A binder for this site on a cupin domain-containing protein from Bacillales had to satisfy several kinds of chemistry at once. The surface offered nonpolar side chains, scattered charges and a strand whose backbone could accept a hydrogen-bonding partner. The binder was a nanobody, and both chains are numbered sequentially here, without an antibody numbering scheme. All structures and binding outcomes below were computed, and none was measured.

Target sequence: MNNFAAVVTNSEIPVHKEDWGTLQWLISGRGGTSETMTIGRVTFNPGRGNPQHMHPNCTEVLHVVSGVIRHTLPGGEMVVMNPGDSIVIPQGVWHHAENMQDTEAVVMVVFDSAWRDTIGESVEMGQS

Starting nanobody: QVQLQESGGGLVQAGGSLRLSCAASGSISSNYFTGWYRQAPGKEREFVAGIFSSGKTAYADSVKGRFTISRDNAKNTVYLQMNSLKPEDTAVYYCAVYLLRPGPEPGIYWVTPNYWGQGTQVTVSS

Folding the sequences together gives this model.
Amino acid sequence: MNNFAAVVTNSEIPVHKEDWGTLQWLISGRGGTSETMTIGRVTFNPGRGNPQHMHPNCTEVLHVVSGVIRHTLPGGEMVVMNPGDSIVIPQGVWHHAENMQDTEAVVMVVFDSAWRDTIGESVEMGQS
Amino acid sequence: QVQLQESGGGLVQAGGSLRLSCAASGSISSNYFTGWYRQAPGKEREFVAGIFSSGKTAYADSVKGRFTISRDNAKNTVYLQMNSLKPEDTAVYYCAVYLLRPGPEPGIYWVTPNYWGQGTQVTVSS
Repeated sequence: MNNFAAVVTNSEIPVHKEDWGTLQWLISGRGGTSETMTIGRVTFNPGRGNPQHMHPNCTEVLHVVSGVIRHTLPGGEMVVMNPGDSIVIPQGVWHHAENMQDTEAVVMVVFDSAWRDTIGESVEMGQS
Repeated sequence: QVQLQESGGGLVQAGGSLRLSCAASGSISSNYFTGWYRQAPGKEREFVAGIFSSGKTAYADSVKGRFTISRDNAKNTVYLQMNSLKPEDTAVYYCAVYLLRPGPEPGIYWVTPNYWGQGTQVTVSS
């Protein structure tokens, strides 16, 4: 009967800081705001990128809001993405993005699951 | 070191079934993820299904309802039961093991090393 949810106000969204940028989970199962999808806002500090990772349980769409990034393609090559560009990252595909500019880059991410599993790199492989 | 051996591939008619096995040997931590991937000629490798050491599973949309992943801890073997096979399932199937450390939240993990098998061919004829 009542199909509308309350507005999720930006000021209520916690900012999770990383050394490379920030993440905000705008809509999610953990936030109690969706049973079917996750929407996030991710910022990249100048010249920084997030670690390689993959999502075994969901597909990701990444959409560039501002700035210029490089993003993983199938086969391990990278593609430059400008504001307004979007990419679909299938389940289980390792990927990451790098901010190519000396100013902040902002992207939106959408997942077709309310619960986003992540397997990621935490340490550079190899020594010397 | 972890060594992986896939088996169970072969030729099957559309609508048929196969069960793939991924037997692991060597040192495996208590926290890991085993995934099945496939690669058809001229295409990139794609995720099919996976299972965490906890038993939690994940499936690509194209195989949900048809494929089932499972684990036999005593044999250190992961299985992929593939039912209702279609010609588009034709590919070389690879298993991979990702050794995991817990991340900052449930569902978040860090990989230290990963290992891949040699692959097993699955061919589905129409």

In the starting model, the binder's CDR3 paired with the target strand, with G107, Y109 and V111 making backbone hydrogen bonds to target T118 and G120. Binder F33, F47 and F52 surrounded target P56, while binder Y98 met target W94. Each mutant was compared with the parent, meaning the best design up to that point.

The first mutant combined Y59F in CDR2 with Y98H in CDR3 and was predicted to diminish binding. In the parent, the Y59 backbone hydrogen-bonded to target Q91, and Y98 both touched and hydrogen-bonded to target W94. The mutant could not be placed reliably on the target. Phenylalanine keeps the same backbone, whereas histidine offers a smaller, more polar ring, but the effects could not be separated.

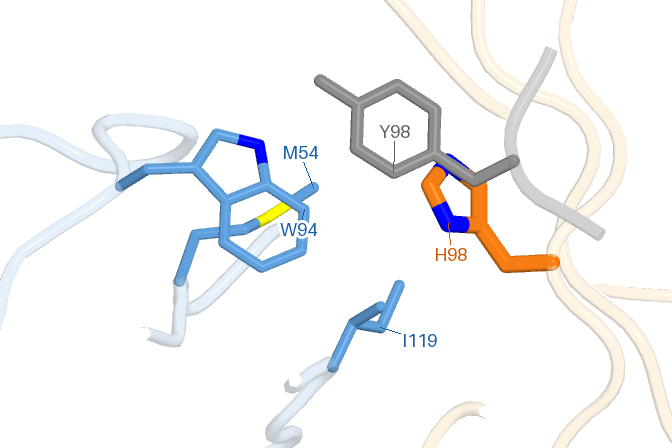
Y98H is shown near target M54, W94 and I119, with the old side chain gray, the new one orange and target residues blue. The close-ups each come from a single predicted structure, whose polar contacts are dashed; a bond that most other predictions lack is treated as absent in the text.

K56G, in CDR2, was expected to reduce affinity. The lysine had formed a salt bridge with target D117, and the mutant had no dependable binding geometry. Glycine removes the whole side chain and frees the backbone, so the cost need not have come from the lost charge.

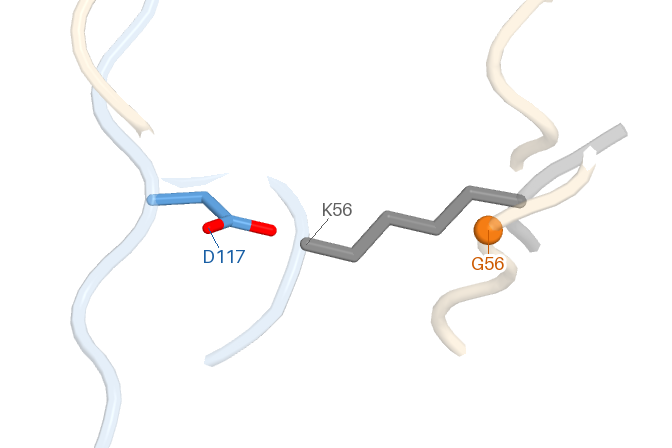
K56G is shown with target D117.

R101K was predicted to leave binding about the same. This CDR3 arginine only grazed target S122 and V123, and lysine made no lasting contact. Binder A58 also lost touch with target N57. Position 101 appeared to contribute little, and the parent was kept.

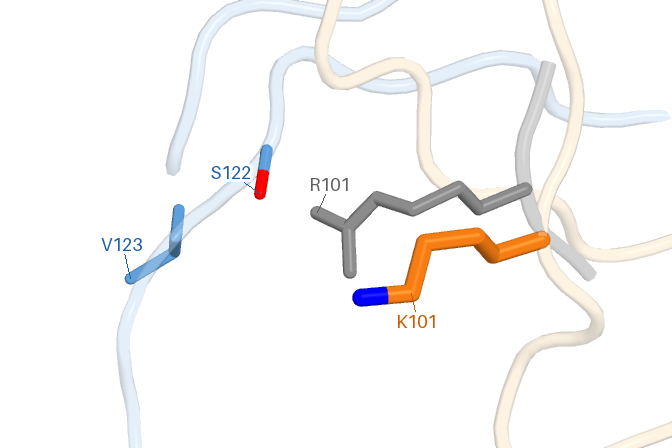
R101K is shown with target S122 and V123.

Together, R101L and Y109L were predicted to be severely damaging. Unlike the peripheral R101, Y109 lay within the paired CDR3 segment, hydrogen-bonding through its backbone to target T118 and G120 and resting against I119. No reliable complex emerged with the two leucines. Loss of the aromatic ring was a plausible cause, although this mutant alone could not establish it.

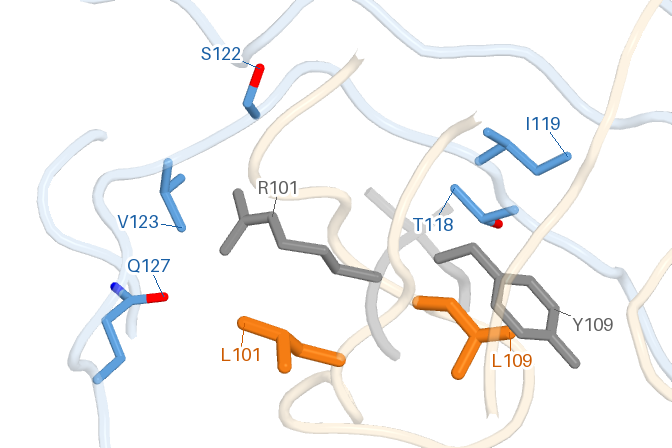
Y109L and R101L are shown with target T118, I119, S122, V123 and Q127.

A58N, in CDR2, was predicted to boost binding. Alanine had rested against target P56 and N57, and asparagine kept the same neighbors. Its larger, polar side chain may have fitted this loop more closely, but no new hydrogen bond appeared and the contacts did not explain the gain. This mutant became the parent.

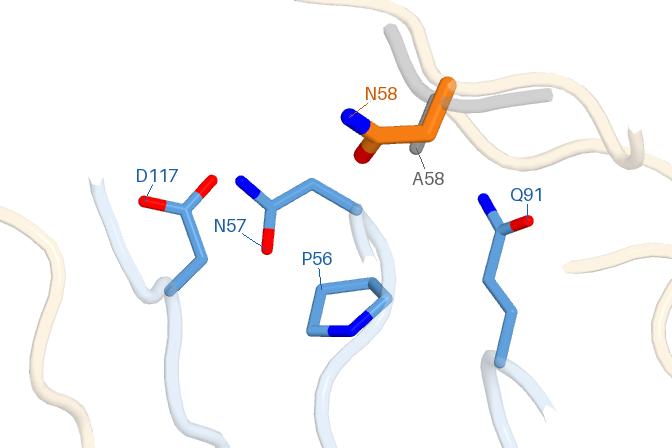
A58N is shown with target P56, N57, Q91 and D117.

The single change Y109I was expected to reduce affinity sharply. Where tyrosine had paired with target T118 and G120 and covered I119, isoleucine left the binder's placement uncertain. Isoleucine is hydrophobic and generally suits strands, yet those properties were not enough. Taken with the earlier leucine, this suggested that the broad tyrosine side chain helped hold the backbone pairing in place.

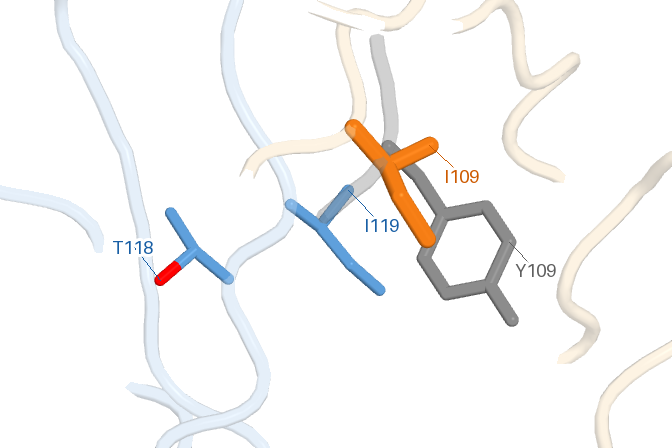
Y109I is shown with target T118 and I119.

Making Y98M and V111Y together in CDR3 was predicted to diminish binding. In this parent, Y98 touched target M54, W94 and I119 and hydrogen-bonded to W94, whereas methionine kept only the nonpolar contact with W94. Y111 preserved valine's contacts with W94 and I119 and its backbone bond to G120, and it also lay against G120 and E121. Binder Y37 gained packing with target G92. These additions may not have offset the losses at position 98, though either change could have been responsible.

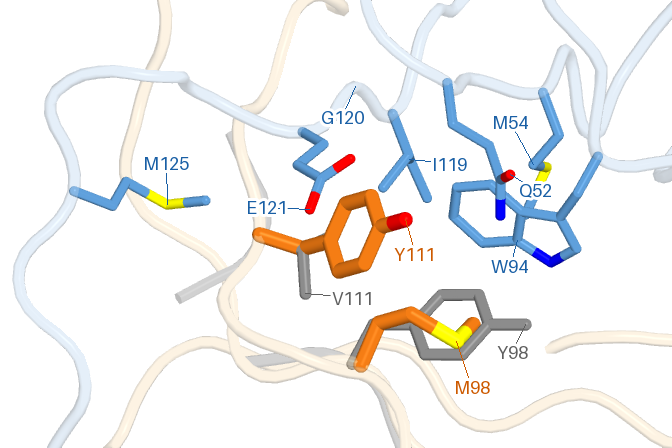
V111Y and Y98M are shown with target Q52, M54, W94, I119, G120, E121 and M125.

K56N was predicted to be tolerated, with little net effect. The salt bridge to target D117 disappeared, and asparagine found no steady partner. The bridge therefore seemed dispensable, as exposed ion pairs often are because water competes for both charges. The earlier glycine result may instead have reflected a loosened CDR2, although that mutant had a different parent. K56 was retained.

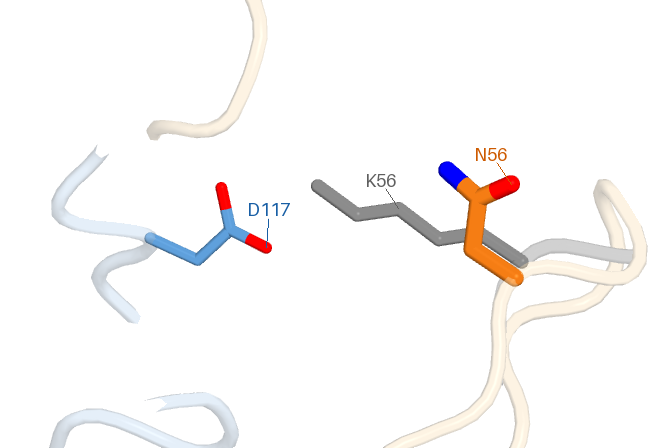
K56N is shown with target D117.

For E105L in CDR3, the prediction was reduced affinity. Glutamate had lain along target R30 and formed a salt bridge with it, while leucine merely brushed it. A nonpolar side chain cannot compensate arginine's charge, so this ion pair seemed to matter more than the one at binder position 56.

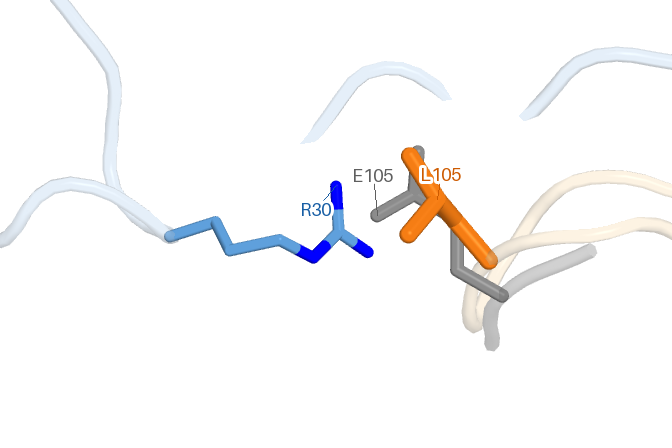
E105L is shown with target R30.

The CDR3 pair T112V and N114K was predicted to boost binding greatly. Neither original residue had a persistent target contact, and V112 made none either. K114, however, lay against target W94 and formed a salt bridge with E121. Binder V111 also gained contact with E121 while losing I119, and binder Y98 lost M54. Lysine suited this spot chemically, with a hydrocarbon chain for the indole and a terminal charge for the carboxylate. It was the likelier source of the gain, but was never tested alone. Both changes passed into the new parent.

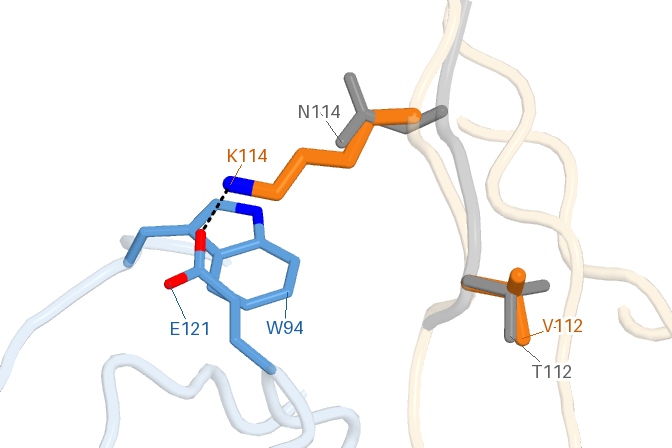
N114K and T112V are shown with target W94 and E121.

Y98N combined with K114R was predicted to be damaging. Asparagine scarcely reached target W94, losing tyrosine's hydrogen bond there and its contact with I119. Arginine stayed against W94 but did not reproduce the salt bridge to E121, despite carrying the same charge as lysine. Binder V111 also lost E121, while the backbone of binder P106 gained a hydrogen bond to target R30. Both changed positions gave up interactions, so either might have accounted for the decline.

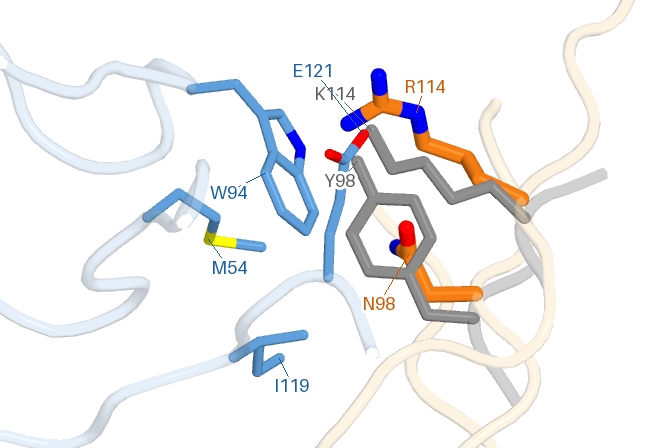
K114R and Y98N are shown with target M54, W94, I119 and E121.

With I108T in CDR3, affinity was expected to stay much as it was. Isoleucine had leaned on target T118, which threonine touched only lightly, and binder Y98 regained target M54. Both side chains branch at the beta carbon, which may have preserved the local backbone shape. The change was not carried forward.

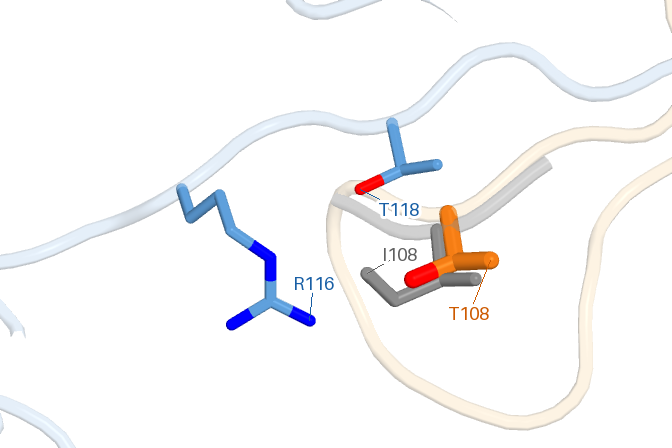
I108T is shown with target R116 and T118.

L100F, also in CDR3, was predicted to diminish binding severely. Leucine had nestled against target I119, but phenylalanine made no stable contact with the target. Binder V111 gained packing with G120 and lost it with E121. The larger, rigid ring probably did not fit the space leucine occupied and may have disturbed the loop.

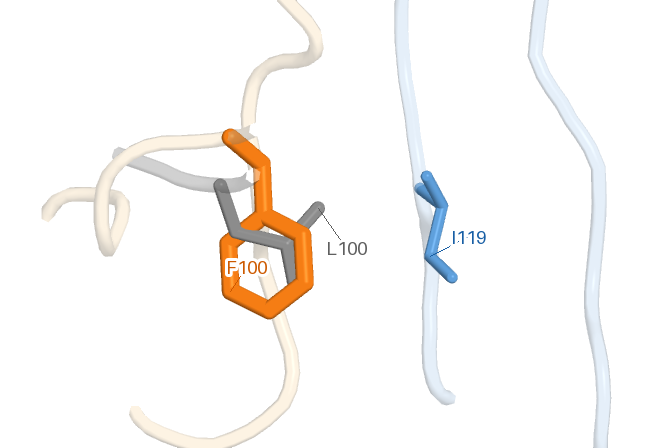
L100F is shown with target I119.

R101L on its own was predicted to be tolerated, with no clear gain. Arginine had no steady contact in this parent, while leucine reached target M125, a nonpolar contact that apparently added little. The result pointed to Y109L as the main problem in the earlier double mutant, allowing for the different parent. R101 stayed.

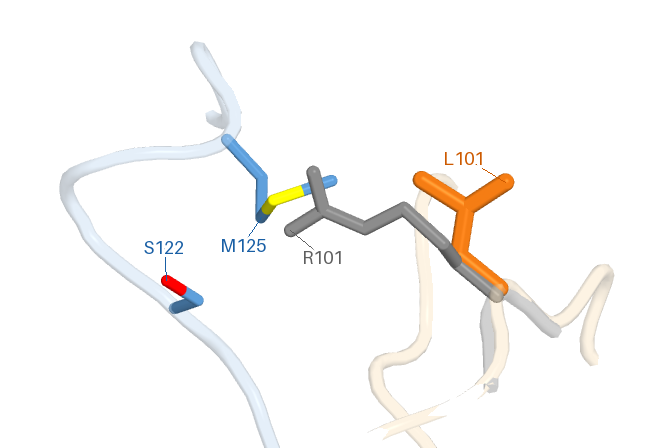
R101L is shown with target S122 and M125.

P113D, in CDR3, was expected to enhance affinity. Neither proline nor aspartate made a sustained target contact, although binder Y98 recovered its contact with target M54. Releasing proline's backbone constraint may have let the neighboring residues settle better, but the contacts offered no direct explanation. The change was kept.

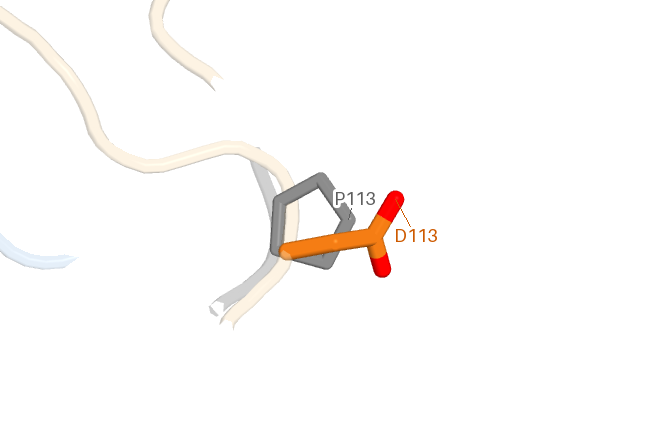
P113D is shown, with no target residue close enough to be drawn.

This last mutant was the best design overall, carrying A58N, T112V, P113D and N114K. Its interface was modelled with confidence, and it was predicted to bind far better than the starting nanobody.

Final nanobody: QVQLQESGGGLVQAGGSLRLSCAASGSISSNYFTGWYRQAPGKEREFVAGIFSSGKTNYADSVKGRFTISRDNAKNTVYLQMNSLKPEDTAVYYCAVYLLRPGPEPGIYWVVDKYWGQGTQVTVSS

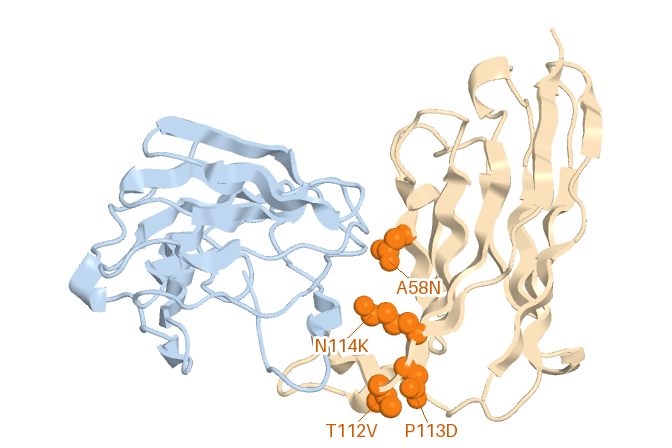
The whole final complex is shown with the target pale blue, the binder pale orange and the side chains that differ from the start as orange spheres.

The predictions favored a binder whose CDR3 backbone paired with target T118 and G120, with tyrosine at 109 and leucine at 100 against target I119. Around target W94, they favored Y98, V111 and a lysine at 114 that could also reach target E121, although those positions were changed only in pairs. They preferred an acidic residue at 105 facing target R30, asparagine at 58 beside target P56 and N57, and aspartate over proline at 113. Binder F33, F47 and F52 supplied aromatic contacts around the target's loops but were never varied.

Binder positions 101 and 108 accepted the alternatives tried, and position 56 could give up its charge for asparagine. The changes to avoid, on these predictions, were branched aliphatic residues at 109, a bulky ring at 100, leucine at 105 and glycine at 56, with caution warranted about replacing Y98. This site appeared to want a well-supported strand and closely matched side chains, and added hydrophobic bulk alone brought no predicted benefit.